The target is a pyridoxal phosphate-dependent enzyme from Bacillales.

Target sequence: MERYITRGIANYLPAMLQQQLWKLVAQRENEQFKELEEIDYFHIFQFNMHNSQLYIKHKQERPEYVKIHKANYSKAININKVYIIREDDVDLSYYVMLLPEEY

Starting antibody Fv: VH: QVQLQQSGPRLVRPSQTLSLTCAISGDSINKFLSKNSWIRQSPSRGLEWLGRTLNRPRWRNDYAVSVKSRITVNPDTSRNQFTLQLNSVTPEDTALYYCARKTENPIDPDNYKEYWGQGTLVTVSS VL: QSALTQPASVSGSPGQSITISCTGTSSDIRDPYLISWYQQHPDKAPKVLLYEVSIRASGVSSRFSGSKSGNTASLTISGLQAEDQADYHCSSYNSNNEWVFGGGTKLTVL

Backbone model:
Amino acid sequence: MERYITRGIANYLPAMLQQQLWKLVAQRENEQFKELEEIDYFHIFQFNMHNSQLYIKHKQERPEYVKIHKANYSKAININKVYIIREDDVDLSYYVMLLPEEY
Amino acid sequence: QVQLQQSGPRLVRPSQTLSLTCAISGDSINKFLSKNSWIRQSPSRGLEWLGRTLNRPRWRNDYAVSVKSRITVNPDTSRNQFTLQLNSVTPEDTALYYCARKTENPIDPDNYKEYWGQGTLVTVSS
Amino acid sequence: QSALTQPASVSGSPGQSITISCTGTSSDIRDPYLISWYQQHPDKAPKVLLYEVSIRASGVSSRFSGSKSGNTASLTISGLQAEDQADYHCSSYNSNNEWVFGGGTKLTVL
């Protein structure tokens, strides 16, 4: 399935974090599929620095879900939140990683 | 300064439909990642979440199992409000009804707000 | 019944710390991070104090803190004040994809 990023993501989110977010999406959707849950294709990622460690909060809404991960990135970033969503066209489904202001 | 203002009848007969309205001021009901809920409170059961409506991108509903067969929560985007309809009420539906709205600010790091209406005491009796 | 269990009442003196517990089963607490605490004064709507276990809502005093251990969440109020006298409710997200509340705890400040 094709994966796209917006200009904002390309310009401001380090590639290591982009790769980690894609992995988290795949892991969570596979977990929901295996559990026979309805898959929520809207993923919310929040970044917080705590004790010099960057953390990623991964959230979904239906069902409600929150999980906290250590980021694979050691520097501060100036992004607070990222979305990953699935878009479904008639003949094509794909994912987009974007900033909230680009939605 | 987001505010929720409730309205609706305070006395409902058994077997009728309870209908309440929650009007939103200072924010749009269409705001992304917002969730619009109804909660009731009674001495015997305390606080009970009844259900919600949210837009992603279609309007979706989630309802508590205990009322799922009788409840409808509808958005009214033209009036910037949402409603509760609870069918076939009994005296056990007597409670203080609240609407509540959870919002997320997509840009601000303090990204979670909860707003509650003033409450409407609904009595179900003959 | 599938409600979260809270003590019916707790009391404390001004300046002391108190803790209110909230216990559920794994089905009552589907996601261990989706736990909120609410304060409710008489004749008022509930007001969120904490969400996601320990995150204070905007404008909430740092005297309020939250934690969890297993299926038990805790609200701690330090430096107890007269205006803290209220009902306190916990909430969580259950295995039926519903928000559920505890029975409530009446805090008396003596």
């Amino acid at each position: 399935m094709e994966r796209y990023i917006t200009r904002g993501i390309a310009n401001y989110l380090p590639a290591m974090l982009q790769q980690q977010l894609w992995k988290l999406v795949a892991q969570r959707e596979n977990e929901q599929f295996k559990e026979l849950e309805e898959i929520d294709y809207f993923h919310i990622f929040q970044f917080n620095m705590h004790n010099s460690q960057l953390y990623i909060k991964h959230k979904q809404e239906r069902p409600e879900y929150v999980k906290i991960h250590k980021a694979n990135y050691s520097k501060a970033i100036n992004i607070n939140k990222v979305y990953i969503i699935r878009e479904d066209d008639v003949d094509l489904s794909y994912y987009v990683m974007l900033l909230p202001e680009e939605y | 300064q987001v505010q929720l203002q409730q309205s609706g009848p305070r006395l409902v007969r058994p077997s009728q439909t309870l209908s309440l309205t929650c009007a939103i001021s200072g924010d749009s009901i269409n705001k992304f990642l917002s969730k619009n809920s109804w909660i009731r409170q009674s001495p015997s059961r305390g606080l009970e979440w009844l259900g919600r409506t949210l837009n992603r991108p279609r309007w979706r509903n989630d309802y508590a199992v205990s009322v799922k067969s009788r409840i409808t929560v509808n958005p009214d985007t033209s009036r910037n409000q949402f409603t509760l309809q609870l069918n076939s009420v009994t005296p056990e539906d007597t409670a203080l009804y609240y609407c509540a709205r959870k919002t997320e600010n997509p840009i601000d790091p303090d990204n979670y707000k909860e707003y509650w209406g003033q409450g409407t005491l609904v009595t179900v009796s003959s | 019944q599938s409600a979260l269990t809270q003590p019916a009442s707790v009391s404390g003196s001004p300046g002391q710390s108190i803790t209110i517990s909230c216990t559920g089963t794994s089905s009552d607490i589907r996601d261990p991070y989706l736990i909120s605490w609410y304060q409710q004064h008489p004749d008022k709507a509930p007001k969120v104090l904490l969400y996601e276990v320990s995150i204070r809502a905007s404008g909430v005093s740092s005297r309020f803190s939250g934690s969890k251990s297993g299926n038990t969440a805790s609200l701690t109020i330090s430096g107890l004040q007269a205006e803290d006298q209220a009902d306190y409710h916990c909430s969580s997200y259950n295995s039926n994809n519903e928000w559920v509340f505890g029975g409530g705890t009446k805090l008396t400040v003596l």

All structures and binding effects described here are computed, not measured.

The first variant combines N to S at position H:105 with W to L at position L:99 (H: and L: mark the sequentially numbered heavy and light chains; target residues have no prefix). The H:N105 backbone hydrogen-bonds to K81, and L:W99 rests against E64. The modelled interaction gets weaker. H:S105 only grazes K81, L:L99 has no lasting contact, and L:D31 loses its hydrogen bond to V66. Either mutation could be responsible, and neither is kept.

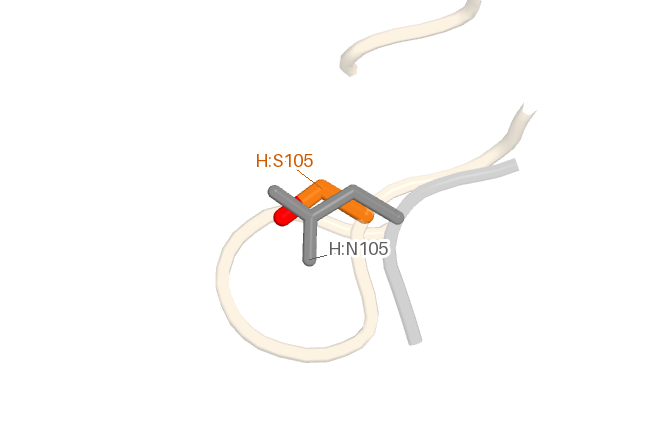
N to S at position H:105, old side chain gray and new orange, with no target residue (blue in other close-ups) near enough to draw. Each close-up shows one of several predicted models, with close polar atoms joined by dashes; the text counts only contacts that most of the models share.

D to I at position L:31 replaces the aspartate that hydrogen-bonds to the V66 backbone. The variant scores far below the baseline, still the starting design. It cannot be placed reliably on the target, possibly because an isoleucine side chain cannot form that bond.

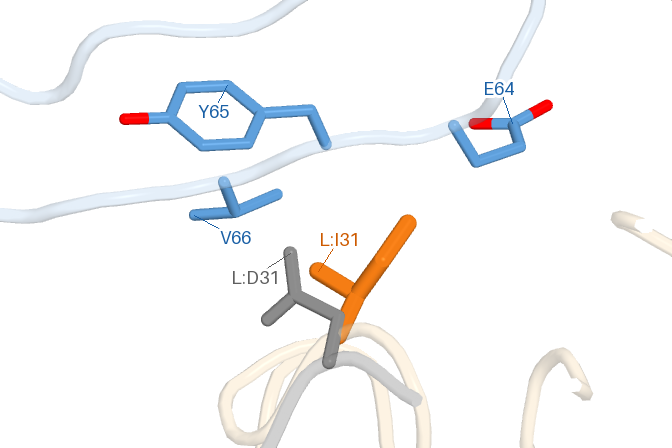
D to I at position L:31, overlaid on the baseline pose beside E64, Y65 and V66.

Y to L at position L:93 removes a tyrosine that lies against P63 and E64 and hydrogen-bonds to the E64 backbone. This is predicted to be harmful. Leucine still touches E64 but loses P63 and the hydrogen bond, and the L:D31 bond also disappears, suggesting that tyrosine helps seat the light chain.

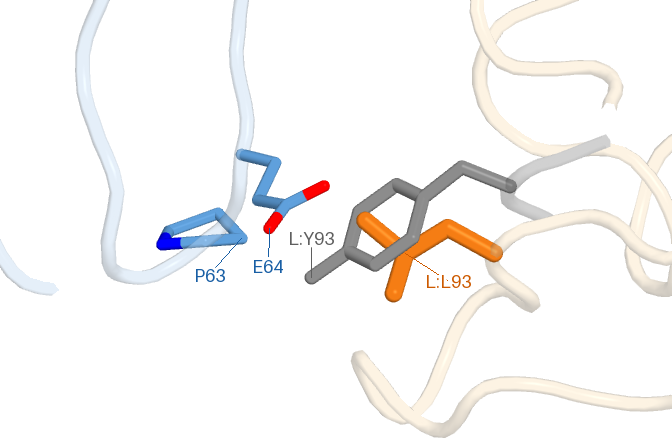
Y to L at position L:93, with P63 and E64.

Y to N at position L:93 gives that same partner of P63 and E64 a small polar side chain. The variant is expected to be a much weaker binder. No dependable pose emerges; asparagine probably lacks even the nonpolar contact that leucine preserves.

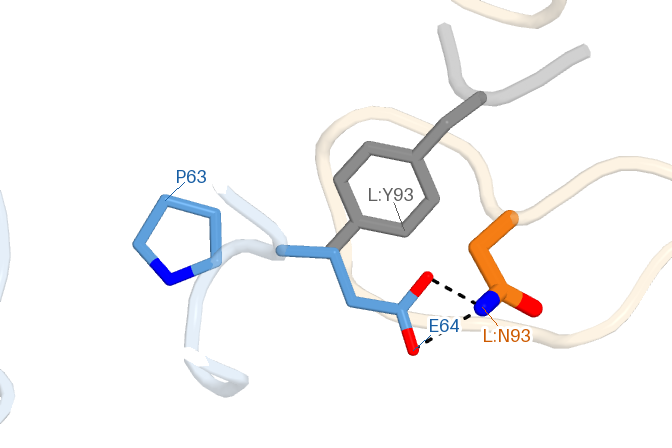
Y to N at position L:93, with P63 and E64.

D to Y at position L:31 puts an aromatic ring where aspartate bonds to the V66 backbone. The modelled interaction gets far weaker. The binding geometry is uncertain, as with isoleucine, which suggests a need for a small polar residue.

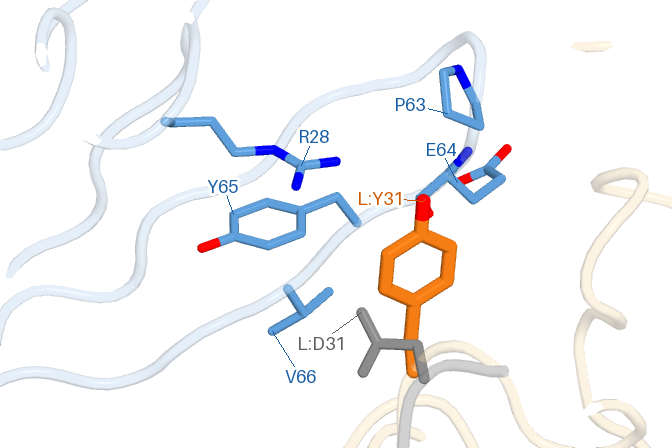
D to Y at position L:31, overlaid on the baseline pose near R28 and P63 through V66.

R to Y at position H:52 replaces an arginine that forms a salt bridge with E64 and bonds to the E61 backbone, but sits near the positive R62. The variant scores about level with the baseline and is not kept. Tyrosine merely brushes R62, while H:K35 trades its E61 salt bridge for a backbone hydrogen bond. Reduced repulsion may offset the lost bonds.

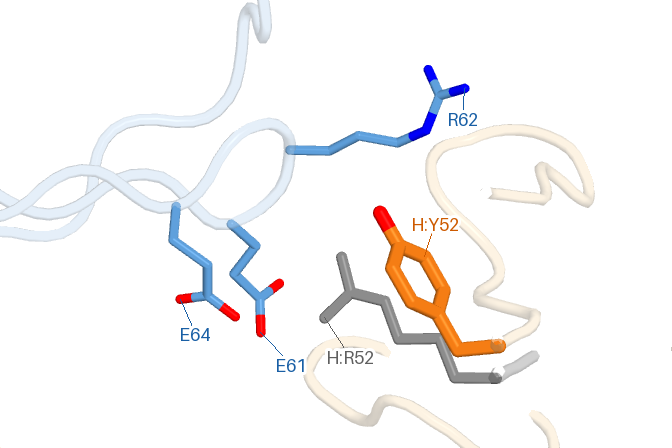
R to Y at position H:52, with E61, R62 and E64.

R to K at position H:56 alters a residue that forms salt bridges with D40 and E61. The mutation is predicted to be helpful and enters the baseline. Lysine keeps the D40 bridge and fits against F42, E61 and R62, while L:W99 gains a hydrogen bond to E64. The slimmer side chain may settle more closely while retaining the charge.

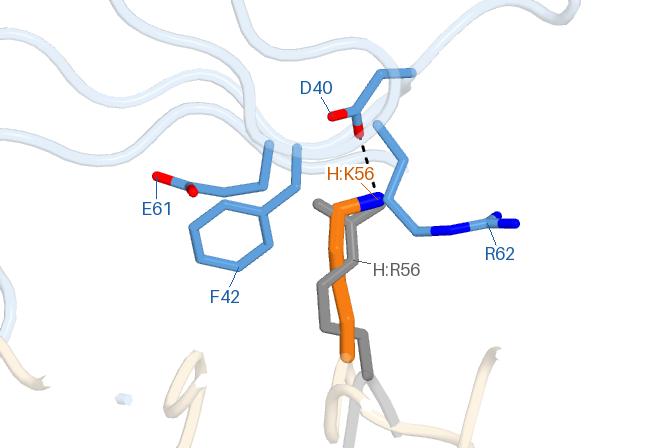
R to K at position H:56, with D40, F42, E61 and R62.

L to Y at position L:34 enlarges a side chain in contact with E64 and V66. The result scores far below the new baseline. It has no trustworthy pose, plausibly because the ring is too large for the space leucine fills.

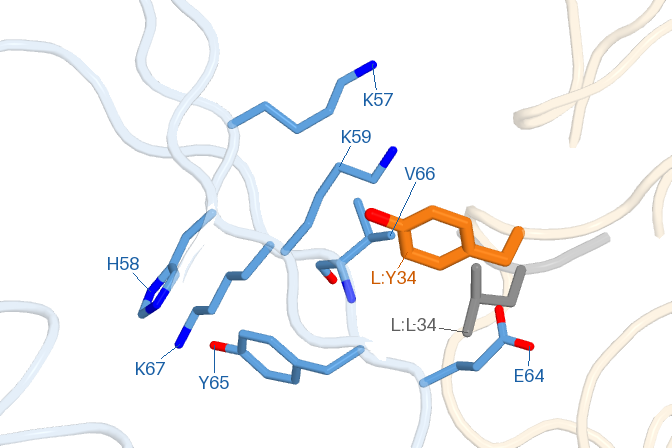
L to Y at position L:34, overlaid on the baseline pose near K57, K59, E64 and V66.

D to Y at position L:31 is now tried alongside H:K56, again removing the hydrogen-bond partner of V66. A much weaker binder is expected once more. The pose remains unresolved, so the heavy-chain gain apparently cannot compensate.

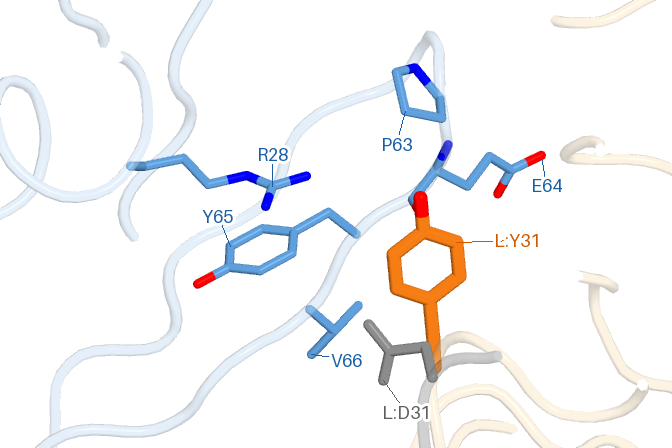
D to Y at position L:31, overlaid on the updated baseline pose near R28 and P63 through V66.

The next variant pairs R to Y at position H:60 with A to P at position L:57. H:R60 leans against the like-charged R62, whereas L:A57 has no persistent target contact. The modelled interaction gets stronger, and both mutations are carried forward. Tyrosine keeps the R62 contact, proline stays off the target, and H:K56 loses its packing against E61 and R62. Relief of repulsion is a likely reason, although neither mutation is tested alone.

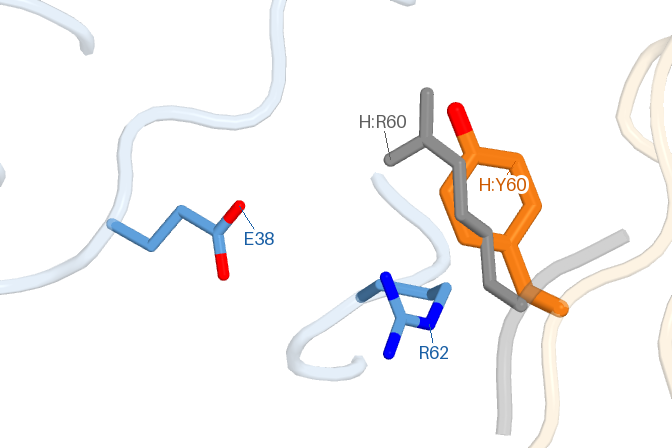
R to Y at position H:60, with E38 and R62.

F to L at position H:32 comes with Y to H at position H:60. The phenylalanine touches F42, Y83 and Y103, and the tyrosine touches R62. Together they are predicted to be harmless but offer no gain, so the baseline stands. H:L32 retains F42 and Y103, H:L33 picks up F42 and Y83, and H:H60 both contacts and hydrogen-bonds to R62. These additions may balance the reduced aromatic surface.

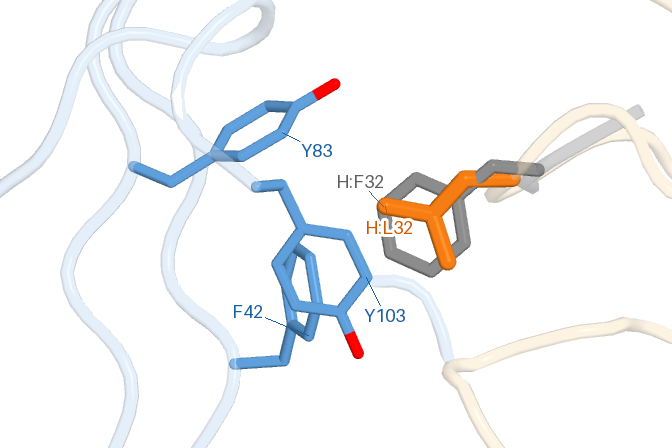
F to L at position H:32 in the double variant, with F42, Y83 and Y103.

F to L at position H:32 alone isolates the change against F42, Y83 and Y103. The modelled interaction is essentially unchanged, and phenylalanine stays. H:L32 again gives up Y83 while H:L33 covers it, suggesting that neighbouring hydrophobic residues can share this patch.

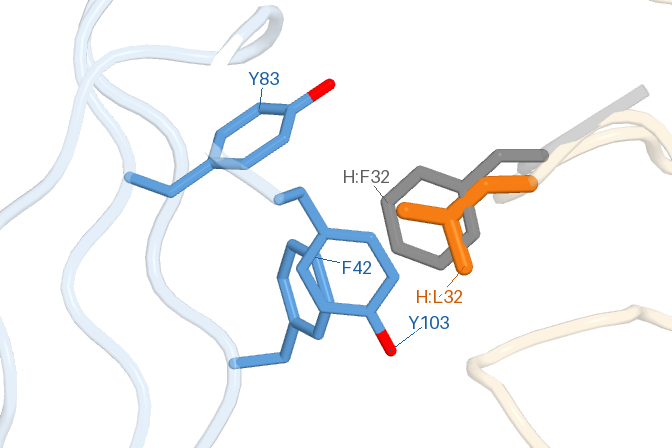
F to L at position H:32 alone, with F42, Y83 and Y103.

D to I at position H:108 removes a charge from a CDR-H3 residue with no stable target contact. This variant scores above the baseline and replaces it. Isoleucine only skims K81, but H:D110 gains a hydrogen bond to Q46 and a salt bridge with K57. The H:N105 backbone regains its bond to K81, while H:E104 loses one to Q46. The benefit seems indirect, perhaps through a repositioned loop.

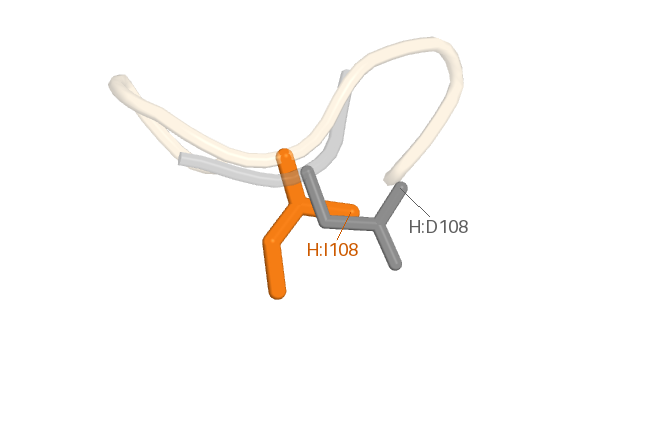
D to I at position H:108, with no target residue near enough to draw.

R to W at position L:30 replaces an arginine that pairs with E37, touches P63 and lies near the positive R28. Predicted binding is about the same, and the mutation is dropped. Tryptophan makes no sustained contact, so the lost attraction and lost repulsion may roughly cancel.

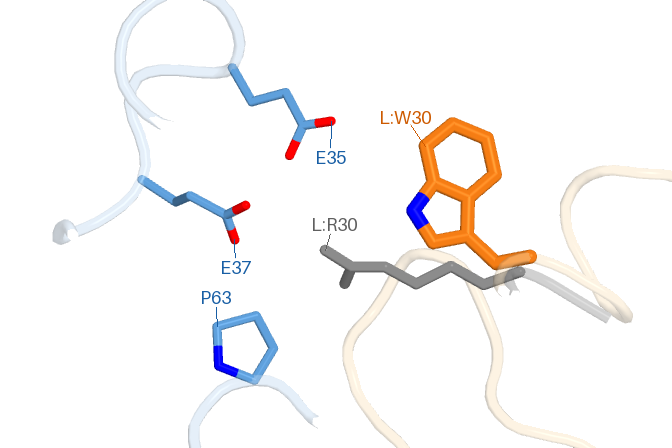
R to W at position L:30, with E35, E37 and P63.

P to L at position H:57 changes a residue that scarcely reaches Y103. The variant scores on a par with the baseline and is not adopted. Leucine meets F42, but L:W99 loses its hydrogen bond to E64, possibly an even trade.

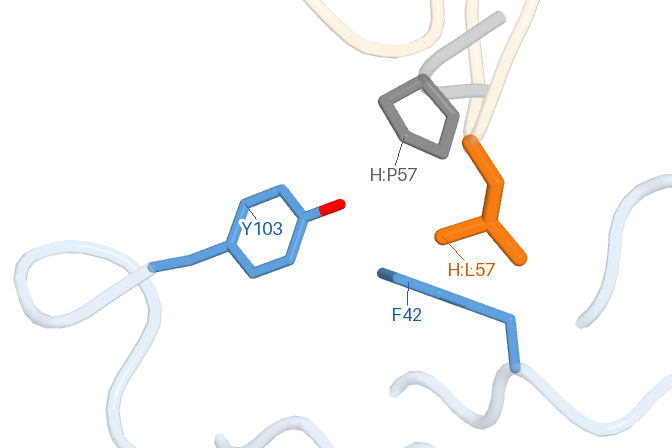
P to L at position H:57, with F42 and Y103.

The best design carries H:K56, H:Y60, H:I108 and L:P57. Its modelled pose is confident, and it is expected to be a far stronger binder than the start.

Final sequence: VH: QVQLQQSGPRLVRPSQTLSLTCAISGDSINKFLSKNSWIRQSPSRGLEWLGRTLNKPRWYNDYAVSVKSRITVNPDTSRNQFTLQLNSVTPEDTALYYCARKTENPIIPDNYKEYWGQGTLVTVSS VL: QSALTQPASVSGSPGQSITISCTGTSSDIRDPYLISWYQQHPDKAPKVLLYEVSIRPSGVSSRFSGSKSGNTASLTISGLQAEDQADYHCSSYNSNNEWVFGGGTKLTVL

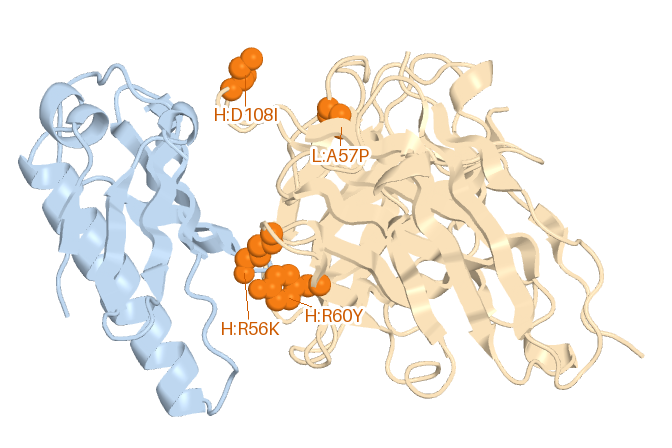
The final complex, target pale blue and binder pale orange, with side chains that differ from the start as orange spheres.

The predictions favor a light chain closely fitted to the target's P63 to V66 stretch: aspartate at L:31 and tyrosine at L:93 to bond with its backbone, and leucine at L:34 against E64 and V66. Bulky or nonpolar replacements at L:31, a large ring at L:34 and smaller residues at L:93 are best avoided. L:W99 and H:N105 also appear worth keeping, though they are tested only together.

On the heavy chain, the predictions favor lysine over arginine at H:56 beside D40, and a hydrophobic residue at H:32 against F42 and Y103. Opposite R62, an uncharged ring at H:60 appears preferable to arginine, at least when accompanied by L:P57. In CDR-H3, isoleucine is favored over aspartate at H:108, while the acidic H:E104 and H:D110, together with L:E52, meet K57 and K59. Overall, charge seems most useful where it has an opposite partner, and offers little predicted benefit where it is unpaired or also faces a like charge.